# Tuning an antibody against a RimJ/RimL acetyltransferase

The starting design is an antibody Fv set against the C-terminal region of a RimJ/RimL family protein N-acetyltransferase from Lentibacter algarum. All structures and binding effects described here come from computer prediction, not from experiment.

Target sequence, possibly a single domain: MSAPLIPVIETERLRLRGPKVNDLAPLTAFFETEGSAFVGGPMSAGATQTAMLSTIGSWALYGYGLWHVAIRATDRFIGWVGLLPRADKPEPSFAGAIMTADQRQGYALEAGRAALSHLTGQMNRFAPVTYIDAKNVPSLRAASQLGFAQEAADEAEITLRYVGRAA

Starting antibody: VH: EVQLQQSGAELVKPGASVKLSCTASGFIFRKNDFHWVKQRPEQGLEWIGRIDLRKGKIRYDPKFQGKATITADTSSNSAYLQVSSLTSEDTAVYYCARDKDYLIIMAYWGQGTSVTVSS VL: DIQMTQTTSSLSASLGDRVTISCRASQDVLNWLNWYQQKPDGTVKLLIYYTSHLQSGVPSRFSGSGSGTDYSLTISNLEQEDVATYFCQQQFLTKVTFGGGTKLEIK

A model of the two together, with the target as the first chain:
Amino acid sequence: MSAPLIPVIETERLRLRGPKVNDLAPLTAFFETEGSAFVGGPMSAGATQTAMLSTIGSWALYGYGLWHVAIRATDRFIGWVGLLPRADKPEPSFAGAIMTADQRQGYALEAGRAALSHLTGQMNRFAPVTYIDAKNVPSLRAASQLGFAQEAADEAEITLRYVGRAA
Amino acid sequence: EVQLQQSGAELVKPGASVKLSCTASGFIFRKNDFHWVKQRPEQGLEWIGRIDLRKGKIRYDPKFQGKATITADTSSNSAYLQVSSLTSEDTAVYYCARDKDYLIIMAYWGQGTSVTVSS
Amino acid sequence: DIQMTQTTSSLSASLGDRVTISCRASQDVLNWLNWYQQKPDGTVKLLIYYTSHLQSGVPSRFSGSGSGTDYSLTISNLEQEDVATYFCQQQFLTKVTFGGGTKLEIK
């Protein structure tokens, strides 16, 4: 079986691409820190490798998944963005993270906007959903800035629907 | 066409209770969420609470907990607000409103019901 | 509790003017802020949702902006039908509060 075709998206500063072997080391380092708490960490190196491999499986099985985000000029891995399959939810979750050292440079918004443009345009997934822990204020802020609006909320979790950015 | 028709004006005595209705048409009642909002004369808007019919949850602003009771009846496509132990502070116009599609945004409003508590 | 402050309670302007109505939140509301118009007859309508999205059927002369704690509603080219009271409203998670309103009149 050939590897699944994962679309490549380029922005001003970034490349959204499939996982590469060299992405594993920085991804493992991130998931060893408490900075990964809202995205399923901390977790072991073995669990991180399994998660990275499952990204390829998602694209092959569902036709969607997470992109790895890299600096366009160097191809250096800095994070991920895309649709995460959720068997426990009605719909897949739009999700993403930027590595701690690369945060606060506008990369999350740049990558998120590019991913959403591709999902809603090329892939005809017009209204993606994200599920965010109610205590995860940074992710709630990023979702608001990307054009997500509240669909459901309780003290533990907020469901947000992509409605687009205002013109 | 989304319509929210509210019950008529009420003149009530202090200490009594009043039950206001908001009858929906032009959409599937049981798949929508409804809010109640109070406006005292010459004052601003106060959110009372919301009923989420899909999940069966009711949420109140703390100021109205125990004072207001929100209910619904799917057989009549109606949401209700009961206000108990009425005082002059309860003299107000009461609005019902429906959320915008699947979003928690009060997009469609009823015409309001005037309640006067004669003291 | 999140308090919403509209410091200008009454505003007078001429037809054709550009009018800006301000709203300040006591904490960051993550752009989850809506604007409503209440006509003198009591009719309430949604104008703007989530800071800057125009509700269907609302004239394009209405626009919204802001972030963090500071938000505004702008009416370009003021018309007689715009005589109303304007309320901001925040919806940070499960909390809902309104501003005190700004009454707009034509002088």

Numbering runs sequentially along each chain, without an antibody numbering scheme. Antibody residues are labelled heavy or light, and unlabelled ones belong to the target.

The heavy chain's CDR-H3 lies along a target strand. Heavy I104 forms a main-chain hydrogen bond with Q150, flanked by heavy Y102 against E151 and heavy L103 against A149 and V163. Light L30 and light W32 cover a helix bearing L140 and S144, while CDR-L2 reaches A149 and the terminal loop around G164. CDR-L3 meets Q150, A153 and I158. Salt bridges join heavy R59 to E155 and light D28 to R141.

Each variant is compared with its parent, the best design up to that point.

## Light Q91->N

Light Q91, in CDR-L3, hydrogen bonds to Q150 through its backbone. Asparagine keeps the amide side chain but shortens it by one carbon.

Predicted affinity is far lower, and the model cannot place the antibody reliably. A backbone bond should survive such a swap, so the contacts do not explain the loss. Glutamine may help shape the loop.

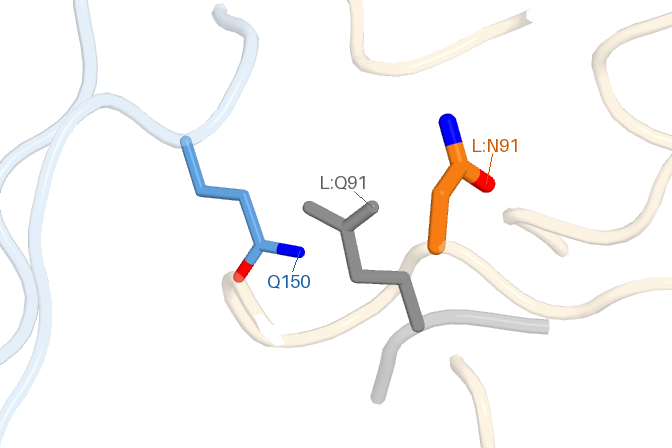
Light Q91->N beside Q150, with the old side chain in gray, the new one in orange and the target in blue. Here and below, any dashes link polar atoms that lie close in one sampled model; the description keeps to bonds found in a majority of the models.

## Heavy L103->W/I104->W

Heavy L103 rests against A149 and V163. Heavy I104 pairs its backbone with that of Q150 and contacts E151 and A152.

The double tryptophan variant ranks far lower, with no trustworthy binding geometry. Adjacent indole rings probably crowd a loop that runs close to the strand, though either change alone could be responsible.

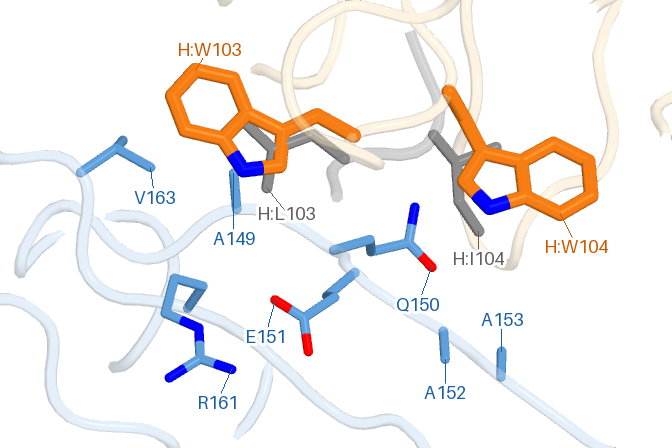
Heavy L103->W/I104->W with the A149 to A153 stretch, R161 and V163.

## Light T94->V

Light T94 of CDR-L3 sits against A153. Valine has nearly the same shape, with a methyl in place of the hydroxyl.

The predicted effect is neutral, and threonine stays. Valine makes the same contact, suggesting that the hydroxyl matters little here.

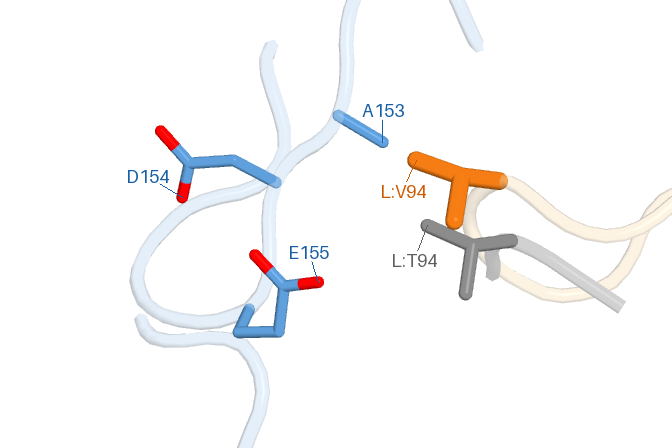
Light T94->V near A153, D154 and E155.

## Light L30->Y

In CDR-L1, light L30 lies across L140 and R141 of the helix, and its backbone hydrogen bonds to S144.

Tyrosine scores below the parent and leaves the arrangement of the complex uncertain. Its polar hydroxyl may sit poorly in a spot that leucine covers with hydrocarbon, but there is no dependable structure to confirm this.

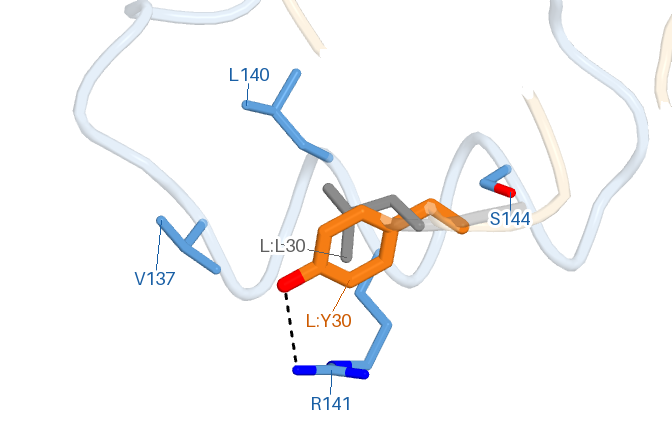
Light L30->Y facing V137, L140, R141 and S144.

## Light Y50->V

Light Y50, in CDR-L2, leans on A149 and hydrogen bonds to the backbone of Q150. Valine removes both ring and hydroxyl.

Predicted affinity is higher, and this variant becomes the parent. Valine only grazes A149, but contacts appear elsewhere: heavy L103 reaches R161, heavy I104 presses against Q150, and the backbone of light L93 hydrogen bonds to Q150. The tyrosine likely held the neighbouring loops off the strand. A residue with good contacts of its own can still hinder the overall fit.

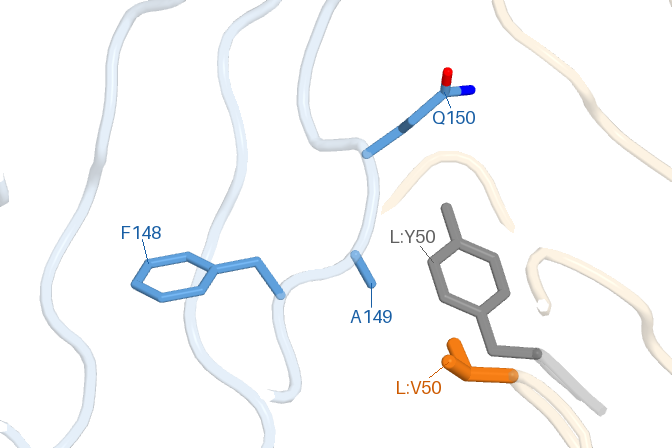
Light Y50->V alongside F148, A149 and Q150.

## Light H53->Q

Light H53, also in CDR-L2, nestles against V163 and A166 and hydrogen bonds to the backbone of G164.

With glutamine, the modelled interaction gets weaker. The bond to G164 remains, but the contacts with V163 and A166 go. A flexible amide seems able to copy histidine's hydrogen bonding without replacing its flat ring surface.

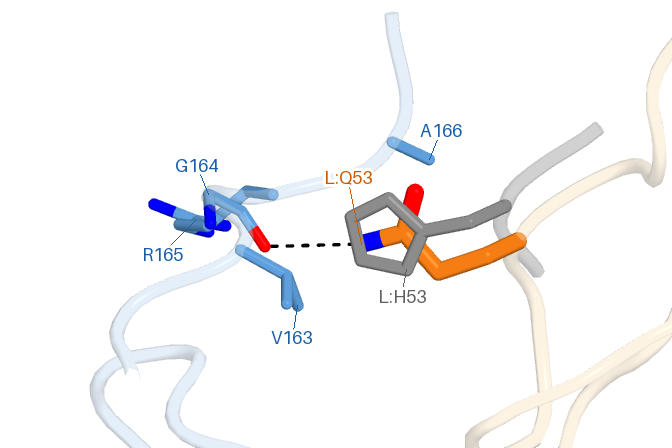
Light H53->Q at the loop from V163 to A166.

## Light L93->F

The side chain of light L93 in CDR-L3 meets I158, while its backbone bonds to Q150.

Phenylalanine ranks lower. It keeps both interactions and adds contact with L140, so no lost contact accounts for the result. The larger ring may fit awkwardly between helix and strand.

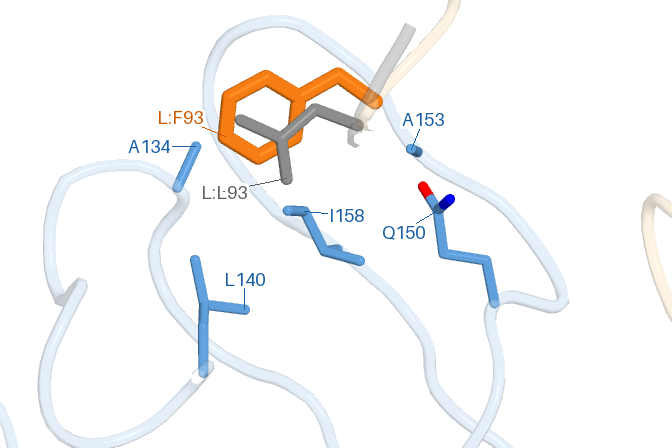
Light L93->F among A134, L140, Q150, A153 and I158.

## Light H53->N

Asparagine offers a shorter amide in place of light H53, whose ring contacts V163 and A166 and bonds to G164.

The predicted effect is negative. Asparagine merely brushes V163 and G164, and a new contact between light Y49 and V163 does not compensate. It appears to lack both the reach for the hydrogen bond and the surface of the ring.

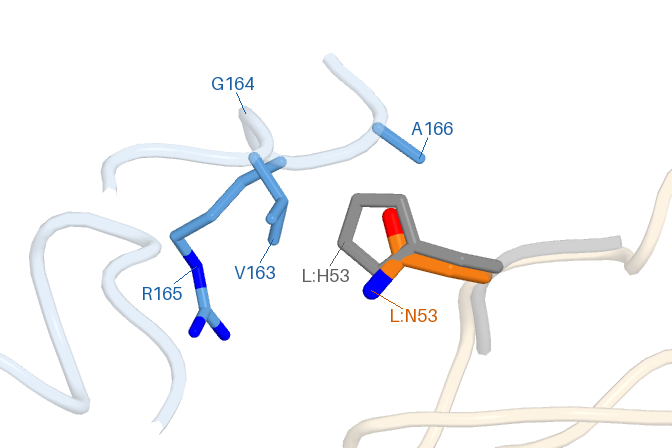
Light H53->N opposite V163, G164, R165 and A166.

## Heavy I104->T/light L93->G

Both old residues bond to Q150 through their backbones. Heavy I104 also lies against Q150, E151 and A152, and light L93 against I158.

This variant scores level with the parent and is not kept. Both backbone bonds persist, and threonine adds a side-chain bond to the Q150 backbone. The old hydrophobic contacts vanish, light W32 leaves Q150, and light F92 meets L140. The main chain may matter most at these positions, although opposing effects could be cancelling.

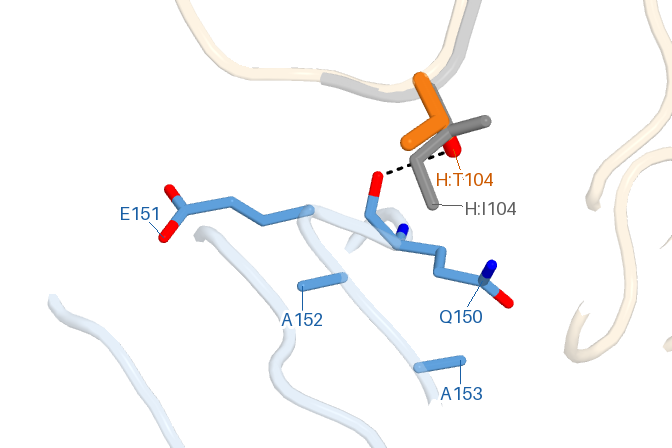
Heavy I104->T along Q150, E151, A152 and A153.

## Heavy R50->K/L103->M

Heavy R50, in CDR-H2, makes only marginal contact with E151. Heavy L103 is seated against A149, R161 and V163.

Predicted affinity is lower for the pair. Lysine finds no consistent partner, methionine retains only V163, and light T94 loses a contact with D154. Branched leucine plausibly fills its site better than unbranched methionine, but the lysine may share the blame.

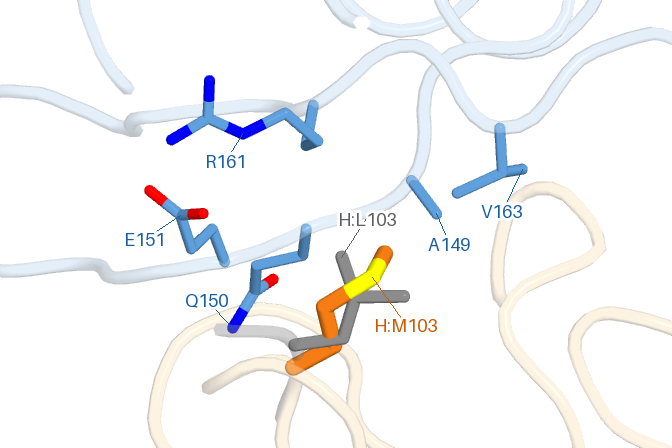
Heavy L103->M with A149, Q150, E151, R161 and V163.

## Light H53->I

This change puts a purely hydrophobic side chain where light H53 bonds to G164 and contacts V163 and A166.

The variant scores below the parent. Isoleucine cannot make that hydrogen bond and only skims V163 and G164. Taken with the amide variants, this suggests that the terminal loop favors a ring surface and a polar atom together.

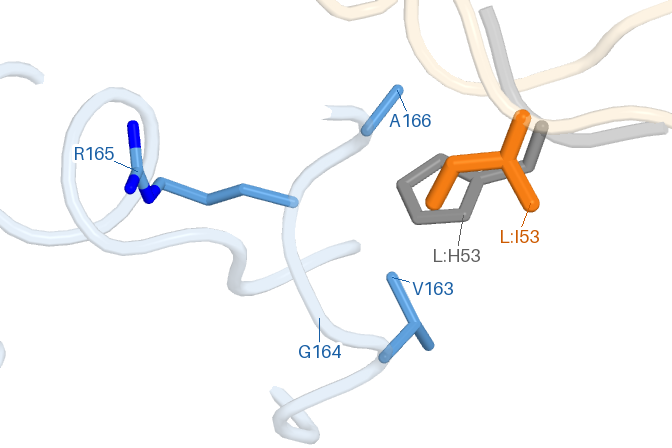
Light H53->I next to the V163 to A166 loop.

## Heavy R50->S/light L30->E

Heavy R50 sits at the fringe of E151, and light L30 covers L140 and R141 while bonding to S144. Both changes make the antibody more negative.

The modelled interaction gets much weaker, and no reliable complex emerges. Glutamate might pair with R141, but it would also put a charge against hydrophobic L140. Removing an arginine near acidic E151 could hurt as well, and this variant cannot separate the two.

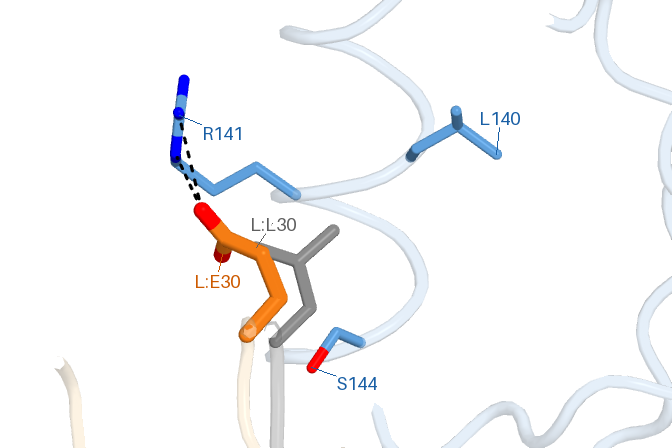
Light L30->E by L140, R141 and S144.

## Heavy Y102->H

Heavy Y102 of CDR-H3 rests on E151. Histidine is a smaller, more polar ring.

Predicted affinity is essentially unchanged, so tyrosine remains. Heavy H102 forms a main-chain bond with A152, and heavy R50, light W32 and light V50 gain contacts with A152, A149 and V163 respectively. Meanwhile heavy R59 loses its salt bridge, heavy L103 leaves R161, and heavy I104 gives up its main-chain bond to Q150. The gains and losses seem to offset each other.

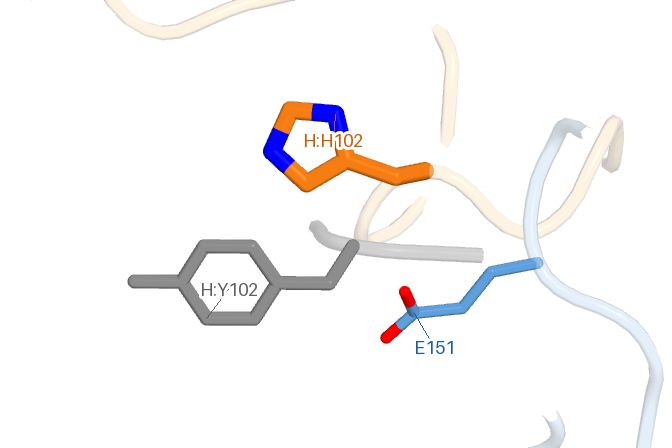
Heavy Y102->H beside E151.

## Light L30->I/S52->F

Light L30 contacts L140, R141 and S144 on the helix, while light S52 in CDR-L2 is just within reach of A166.

Together, these changes rank lower. Isoleucine preserves leucine's contacts and phenylalanine settles against A166, so the contacts offer no explanation. Either branching closer to the backbone or added bulk near the terminal loop could carry a cost.

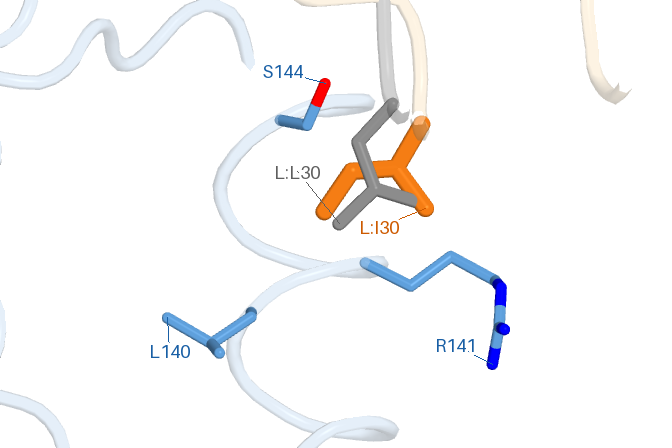
Light L30->I against L140, R141 and S144.

## Heavy K55->L

Heavy K55, in CDR-H2, has only a glancing contact with A152.

Leucine ranks alongside the parent and is not carried forward. It makes no lasting contact with the target, suggesting that this position is too peripheral for either side chain to contribute much.

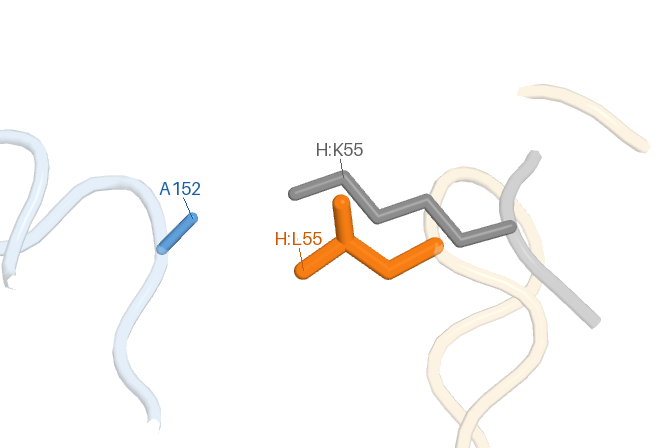
Heavy K55->L near A152.

## Light L30->F

Phenylalanine brings a nonpolar ring to light L30, which lies on L140 and R141 and bonds through its backbone to S144.

The modelled interaction is about as strong as before, and leucine stays. The ring covers L140 and R141 and extends to V137, while the S144 bond is lost, apparently an even trade. Since tyrosine fared worse, albeit in an earlier parent, its hydroxyl seems a likelier problem than its ring.

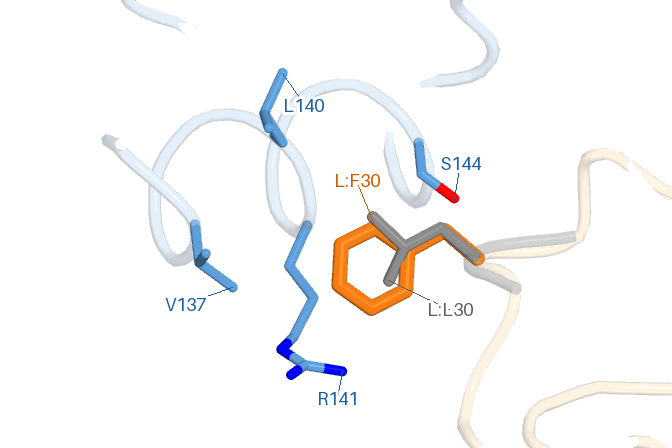
Light L30->F over V137, L140, R141 and S144.

## Heavy I104->S/light N31->K

Heavy I104 contacts Q150, E151 and A152 and pairs with the Q150 backbone. Light N31, in CDR-L1, lightly brushes S144.

The predicted effect is positive, and both changes are kept. Serine preserves the main-chain bond and the contact with Q150, while lysine stays marginal to S144. Light V50 closes onto A149, though light W32 and light Q91 lose their interactions with Q150. A small side chain may let CDR-H3 settle more comfortably, or the added positive charge may help. Neither change is tested alone.

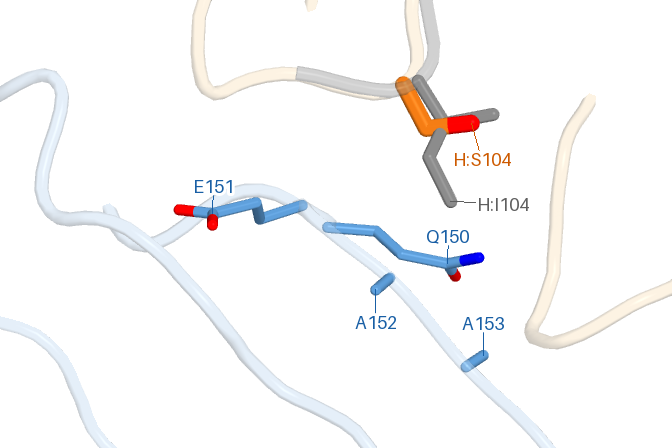
Heavy I104->S along the Q150 to A153 stretch.

## The resulting design

The best design combines light Y50->V, light N31->K and heavy I104->S. Its predicted affinity is far higher than that of the starting antibody, and its interface is modelled with confidence.

Final antibody: VH: EVQLQQSGAELVKPGASVKLSCTASGFIFRKNDFHWVKQRPEQGLEWIGRIDLRKGKIRYDPKFQGKATITADTSSNSAYLQVSSLTSEDTAVYYCARDKDYLSIMAYWGQGTSVTVSS VL: DIQMTQTTSSLSASLGDRVTISCRASQDVLKWLNWYQQKPDGTVKLLIYVTSHLQSGVPSRFSGSGSGTDYSLTISNLEQEDVATYFCQQQFLTKVTFGGGTKLEIK

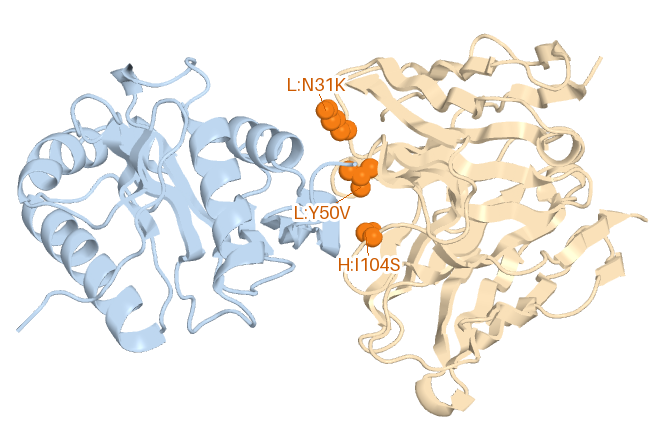
The whole final complex, with the target in pale blue, the antibody in pale orange and the changed side chains as orange spheres.

## What the predictions favor

The centre of the site is the strand around Q150, held by backbone hydrogen bonds from heavy S104 and light L93. The predictions favor modest side chains here: valine at light 50 beside A149, serine at heavy 104 when accompanied by lysine at light 31, and leucine at heavy 103 across A149, R161 and V163.

On the helix, they favor a nonpolar residue at light 30, with leucine and phenylalanine about equal. Light W32, never varied, covers L140, S144 and L160 and bonds to the F148 backbone. At the terminal loop, histidine at light 53 outranks every replacement tried, bonding to G164 while contacting V163, R165 and A166. Heavy R59 supplies a salt bridge to E155, and light 94, heavy 55 and heavy 102 tolerate the substitutions tested.

The predictions argue against shortening light Q91, placing tyrosine at light 30 or 50, putting phenylalanine at light 93, and loading CDR-H3 with paired tryptophans. Overall, they favor a close fit along the strand over added bulk.